A binder for this site on dihydroneopterin aldolase from Alphaproteobacteria faced a mixed surface, with leucines and aromatic rings lying among aspartates and glutamates. It had to cover the oily groups without cutting the acids off from water or a partner. The starting design was a helical minibinder of 63 residues that met the target mainly through its first helix.

Target sequence: MNNYALITDIVEQKLLEARSFVRKLFFRNLEVQVNIGINDDEIGQSQKVLINITIYMATEEAPSRDSIAEVFDYDLVRDSIHYLIRGRHINLQETLVEEIADLCLEFNEIAAVRVSSEKTDVYEDCEGVGCEVVRFSENNLKLES

Starting binder: DEEIEKKIRILIAILRYNVKRGNEEAAEEAVEELKELAKTPEQKERVKEVVEEYKKEMEEMNQ

Predicted structure:
């Protein structure tokens, strides 16, 4: 058992209390241009934010075939984010991550999700400023038989 | 073909999300896109069911 993994992913640990294993998909530093922020100079101007997502699958069963039809298509999540942010202004990174999490959980294959957003250009002396949420689905988290 | 199915799934998620948040304008935009995107009879029936669900939920919210 990897103690480092237990320290860094308590969602995985919680799921393993009821399961034999956990399957997840992830995005690392998904770059999006989003109209975000509360300052006057941010209105009407897009900014780069980095989105990190961990998707925890609702079923614990492995695919029975080597087929794309047997696995969740992560394009659904990526493309949904672009639909979510198009043509709108969002005030807070907190709002952005909560909305991405809510949207992910509309897919019944997803049992839980970890979402973070990070602005990398706020301060010269830090790599980024952001927030992160972890959400469990009340509807999609089901026991396998 | 698979791209159409993927977009339908995305737009259904977007629709349901915006209904839950009370964003009627964004929900109506998703409905319009769904209607234009659906081509096969199966796709059209699925979209029809989702749109009926949306209308019912919006009526309940406006009471």
């Amino acid at each position: 058992m990897n103690n480092y993994a237990l320290i860094t992913d308590i969602v995985e640990q919680k799921l393993l209390e009821a399961r034999s294993f956990v399957r997840k998909l992830f995005f690392r530093n998904l770059e999006v241009q989003v109209n975000i922020g509360i300052n006057d100079d941010e209105i009407g101007q897009s900014q780069k934010v980095l989105i990190n997502i961990t998707i925890y699958m609702a079923t614990e069963e492995a695919p029975s075939r080597d087929s794309i039809a047997e696995v969740f298509d992560y394009d659904l999540v990526r493309d949904s984010i672009h639909y979510l942010i198009r043509g709108r202004h969002i005030n807070l990174q907190e709002t952005l991550v909560e909305e991405i999490a809510d949207l992910c959980l509309e897919f019944n294959e997803i049992a839980a999700v970890r979402v973070s957003s990070e602005k990398t250009d706020v301060y010269e002396d830090c790599e980024g400023v952001g927030c992160e949420v972890v959400r469990f689905s009340e509807n999609n988290l089901k026991l396998e038989s | 073909d698979e791209e159409i199915e993927k977009k339908i799934r995305i737009l259904i998620a977007i629709l349901r999300y915006n209904v839950k948040r009370g964003n009627e304008e964004a929900a109506e935009e998703a409905v319009e896109e769904l209607k234009e995107l659906a081509k096969t009879p199966e796709q059209k029936e699925r979209v029809k069911e989702v749109v009926e669900e949306y209308k019912k939920e919006m009526e309940e919210m406006n009471q």

All structures and binding outcomes described here were computed, not measured. Each candidate was made from the running best and compared with it. Mutated positions always belong to the binder.

## Candidate 1: positions 11 and 13

The first candidate changed L to F at position 11 and A to K at position 13, where the old residues touched the target's Y83 and F107, respectively. It was a far poorer predicted binder. No reliable pose emerged. A long, charged lysine may have fitted badly beside F107, but either mutation could have been responsible.

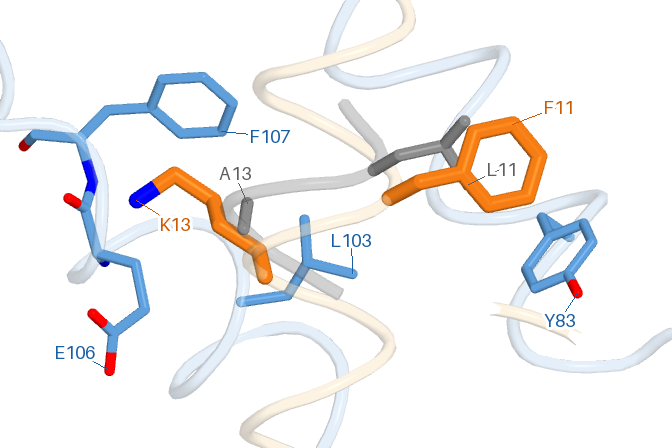
A13K and L11F near target Y83, L103 and F107, with old side chains gray, new ones orange and target residues blue. The close-ups each come from a single predicted structure, whose polar contacts are dashed; a bond that most other predictions lack is treated as absent in the text.

## Candidate 2: positions 6 and 17

K to L at position 6 accompanied Y to K at position 17. K6 had formed salt bridges with target D73 and D75, while Y17 lay against L84, E99, D102 and L103 and hydrogen-bonded to E99. The pair was expected to reduce affinity sharply. The binder could not be placed with confidence, plausibly because it had lost both a charge anchor and a ring covering leucines.

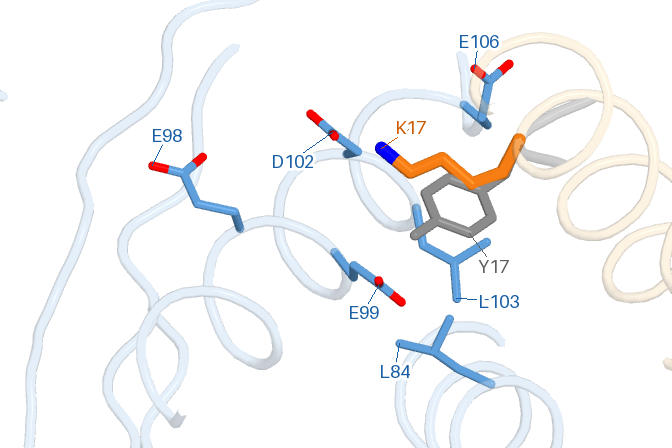
Y17K, laid onto the earlier design's pose, near target L84, E99, D102 and L103.

## Candidate 3: positions 13 and 17

Next came A to F at position 13, beside target F107, and Y to R at position 17, replacing the ring over L84 and L103. Predicted binding was much poorer, with no dependable pose. Arginine might suit the nearby acids but would cover leucines poorly, and phenylalanine may have added crowding.

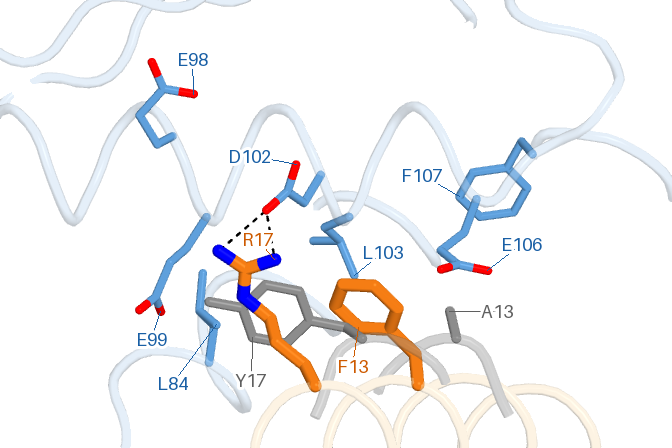
Y17R and A13F near target L84, E99, L103 and F107.

## Candidate 4: position 9

R to H at position 9 replaced a residue that touched target L76 and formed a salt bridge with E109. This was a poorer predicted binder. Histidine contacted L76 and F107 but lost the bridge, probably because it is shorter and mostly uncharged.

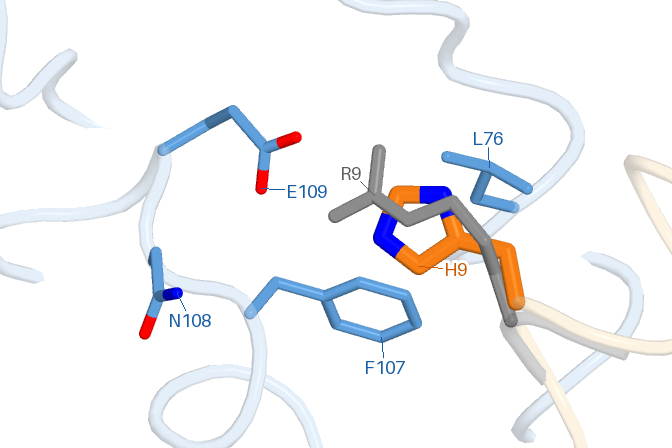
R9H near target L76, F107 and E109.

## Candidate 5: positions 7 and 13

This candidate combined K to Y at position 7, which had only grazed target Y83, with A to D at position 13, next to F107. A large reduction in affinity was expected. The pose was too uncertain to interpret. Burying a carboxylate near F107 and the acidic E106 seemed a likely cost, although the tyrosine was never tested alone.

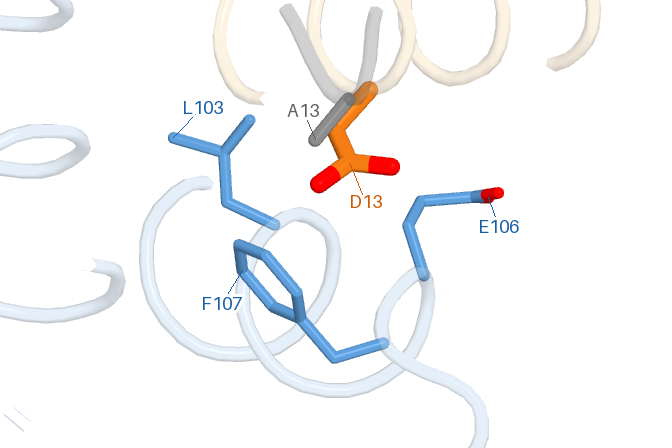
A13D near target L103, E106 and F107.

## Candidate 6: positions 9 and 13

R to F at position 9 and A to Y at position 13 put rings in place of the partners of target E109 and F107. The candidate was a far poorer predicted binder and had no convincing pose. The loss of arginine's charge, added bulk at position 13, or both could have explained this.

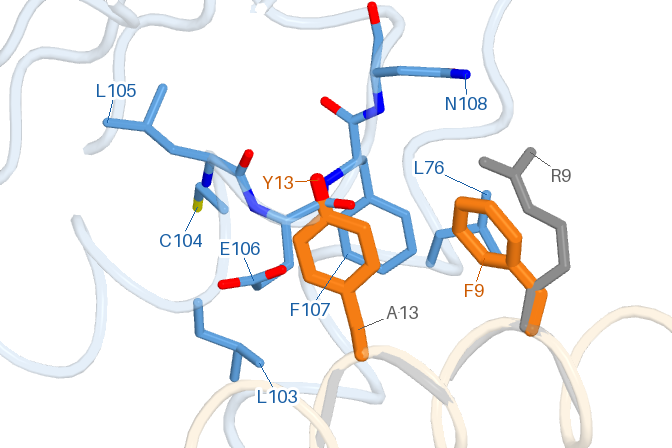
A13Y and R9F, laid onto the earlier design's pose, near target L76, L103, E106 and F107.

## Candidate 7: positions 9 and 20

Here R to F at position 9 was paired with K to I at position 20. The old residues had made salt bridges with target E109 and E106, respectively. These mutations were expected to reduce affinity greatly. No trustworthy complex was obtained, perhaps because hydrophobic side chains could offer neither glutamate a countercharge.

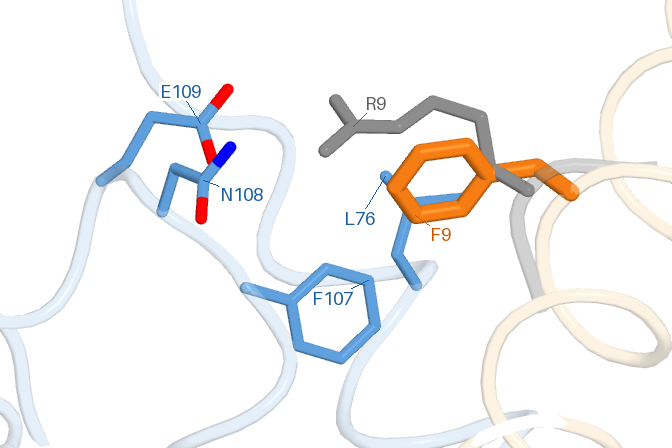
R9F near target L76, F107 and E109.

## Candidate 8: positions 10 and 13

I to F at position 10 came with A to F at position 13. I10 had nestled among target L76, D79, S80 and Y83, and A13 against F107. The result was a poorer predicted binder. F10 touched only D79, while F13 met S80 and L103. Binder N18 gained a hydrogen bond to Y83, but L11 lost contact with Y83 and I14 with L103. The rings apparently found room only by shifting the helix.

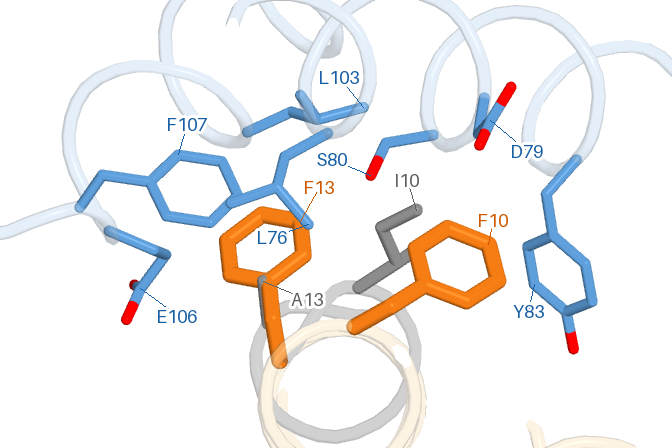
I10F and A13F near target L76, D79, S80, Y83, L103 and F107.

## Candidate 9: position 14

I to Y at position 14 altered a residue resting against target Y83 and L103. The mutation was expected to enhance affinity, and this candidate became the running best. Y14 kept the contact with Y83 but not with L103. Ring-to-ring packing may have been more favorable, though the contacts alone did not explain the gain.

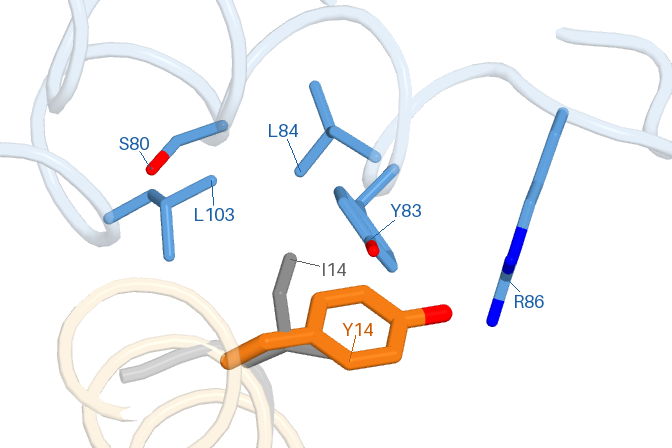
I14Y near target Y83, L84 and L103.

## Candidate 10: position 10

With Y14 in place, I to K at position 10 replaced a side chain touching target L76, S80 and Y83. This was a much poorer predicted binder, for which no pose could be trusted. Despite the nearby D79, lysine's charge probably sat badly in a spot shielded by leucine and tyrosine.

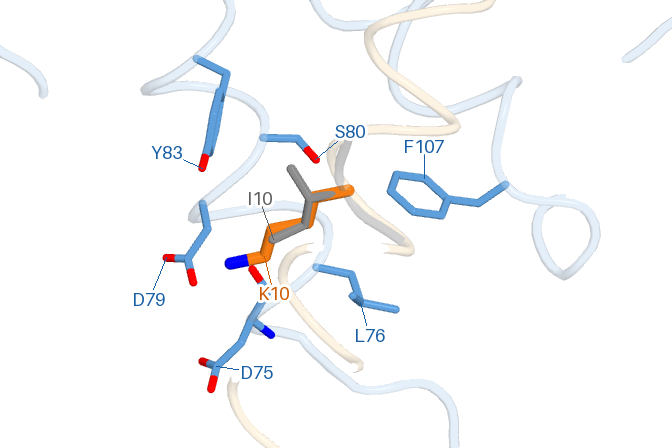
I10K, laid onto the earlier design's pose, near target L76, D79, S80 and Y83.

## Candidate 11: position 13

A to S at position 13 added a hydroxyl to the methyl group facing target F107. Affinity was expected to fall steeply. Serine still touched F107 and gained a hydrogen bond to the backbone of L103, so the contacts did not account for the drop. Stripping water from the hydroxyl may have cost more than the bond repaid, and serine also favors helices less than alanine does.

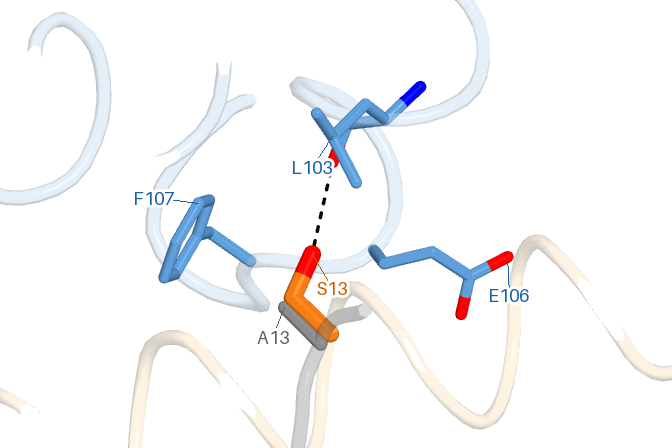
A13S near target L103, E106 and F107.

## Candidate 12: position 10

The isoleucine against target L76, S80 and Y83 was changed by I to P at position 10. The candidate proved a poorer predicted binder. Proline touched those residues and D79, but binder K6 lost its packing against D75 and L76, and R21 its salt bridge to E99. Lacking a backbone NH, proline may have distorted the helix that aligned them.

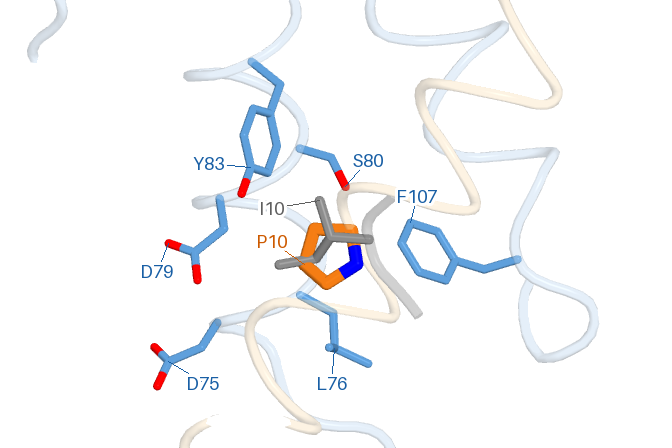
I10P near target L76, D79, S80 and Y83.

## Candidate 13: position 17

Y to F at position 17 removed the hydroxyl that hydrogen-bonded to target E99 from the ring lying against L84, E99, D102 and L103. This was a better predicted binder and became the running best, carrying Y14 and F17. Phenylalanine preserved all of that packing. The ring evidently mattered more than the hydrogen bond, which may not have repaid the cost of partly burying a polar group.

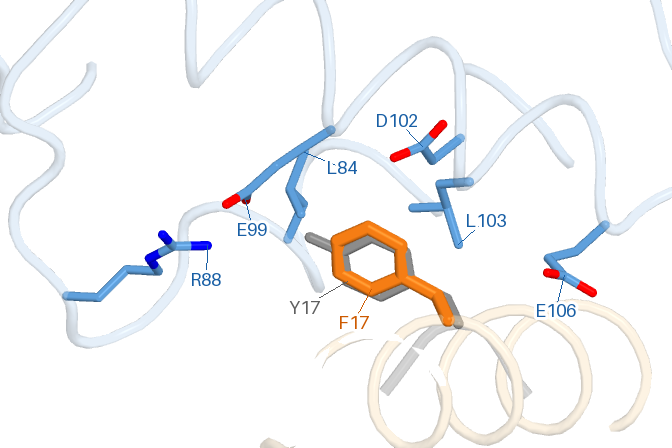
Y17F near target L84, E99, D102 and L103.

## Candidate 14: position 53

E to K at position 53 reversed a charge on the third helix, where the glutamate had no persistent target contact. Predicted affinity was essentially unchanged, and the mutation was not kept. Lysine made no lasting contact either, suggesting that positive charge away from the acidic site offered little.

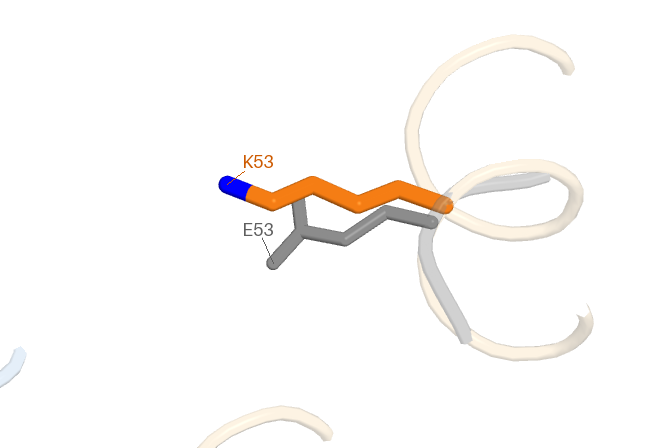
E53K, with no target residue close enough to be drawn.

## Candidate 15: positions 9 and 21

R to N at position 9 was combined with R to K at position 21. R9 had touched target L76 and paired with E109, and R21 had bridged to E99 and D102. Together the mutations were expected to reduce affinity. N9 merely brushed L76 and F107, and K21 kept only D102. The lost salt bridges were a likely cause, though their shares could not be separated.

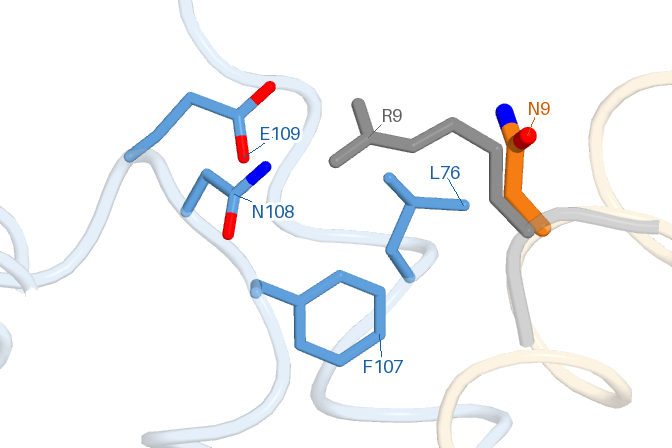
R9N near target L76, F107 and E109.

## Candidate 16: position 6

K to Y at position 6 replaced the lysine that paired with target D73 and D75 and leaned on L76. A poorer predicted binder resulted. Tyrosine retained only the L76 contact, suggesting that packing could not substitute for positive charge beside these aspartates.

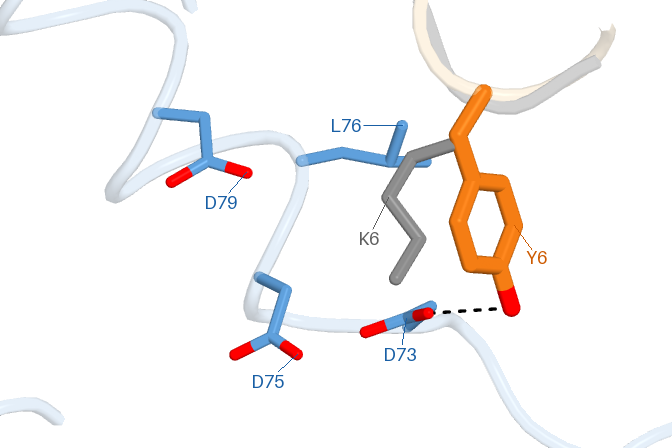
K6Y near target D73, D75, L76 and D79.

## Candidate 17: position 17

F to L at position 17 exchanged the ring touching target L84, E99, D102 and L103 for a smaller hydrophobic group. It was expected to reduce affinity. Leucine no longer reached L84, although binder Y14 now did. Hydrophobicity alone seemed insufficient without the breadth of a ring.

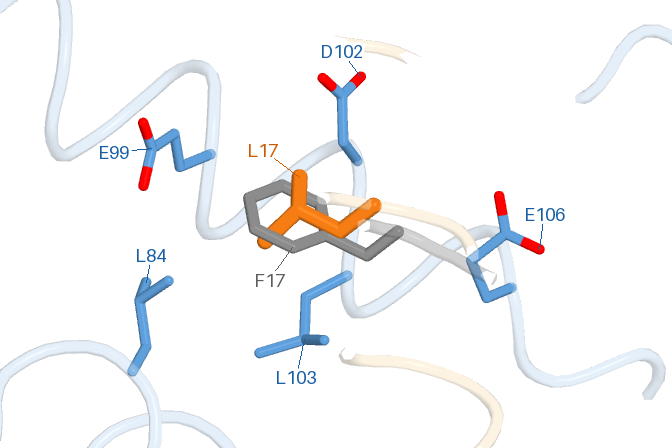
F17L near target L84, E99, D102 and L103.

## Candidate 18: positions 6 and 11

K to R at position 6 came with L to V at position 11. K6 had bridged to target D73 and D75, and L11 had touched Y83. The candidate was a better predicted binder, and both mutations entered the running best. R6 kept those bridges and added one to D79, while V11 stayed against Y83, which binder K7 and E33 now also engaged. Arginine's broad charged group may have spanned the aspartates better, and valine may have made room around Y83, but neither was tested alone.

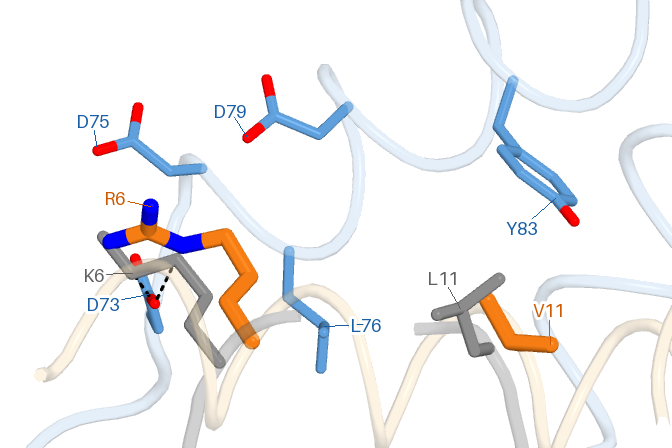
K6R and L11V near target D73, D75, D79 and Y83.

## Candidate 19: position 7

K to M at position 7 changed a residue now resting against target Y83. Affinity was expected to stay about the same, so lysine remained. Methionine also touched Y83, while binder R16 and K20 lost packing against E106. The Y83 contact probably needed only a flexible chain, which either residue supplied.

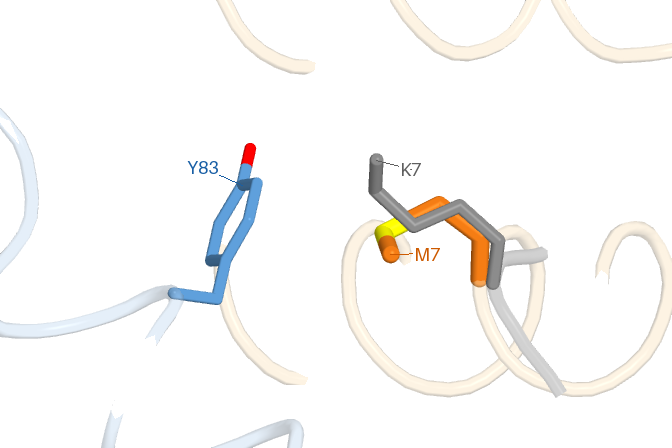
K7M beside target Y83.

## What the target favored

The best design overall was candidate 18, carrying R6, V11, Y14 and F17. It was a far better predicted binder than the starting design, and its interface was modelled with confidence.

Final binder: DEEIERKIRIVIAYLRFNVKRGNEEAAEEAVEELKELAKTPEQKERVKEVVEEYKKEMEEMNQ

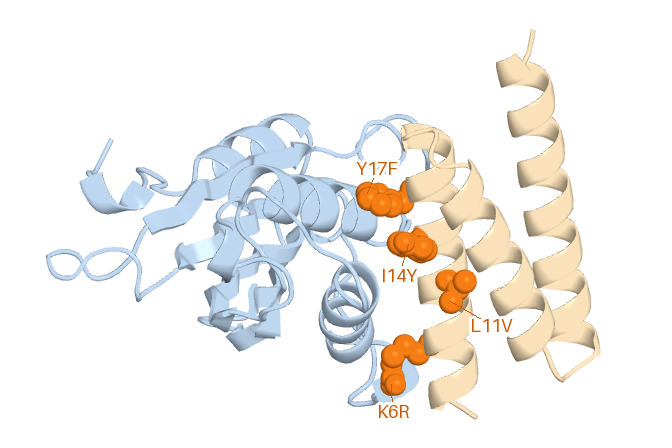
The final complex, with the target pale blue, the binder pale orange and side chains that differ from the start as orange spheres.

The predictions favored a helix with a nonpolar center and positive charges on either side. In the center, they favored isoleucine at position 10 against target L76 and Y83, alanine at 13 against F107, tyrosine at 14 against Y83 and L84, and phenylalanine at 17 over L84 and L103. Binder K7, V11 and E33 completed the surroundings of Y83.

Around that center, binder R6 paired with target D73, D75 and D79, R9 with E109, K20 with E106, and R21 with E99 and D102. The evidence for positive charge was clearest at positions 6 and 9, since 20 and 21 were changed only alongside other mutations.

The predictions argued against neutralizing those charges, placing lysine or proline at position 10, or giving up the ring at 17. Every candidate that replaced A13 was a poorer predicted binder, even the one that added only a hydroxyl and gained a hydrogen bond.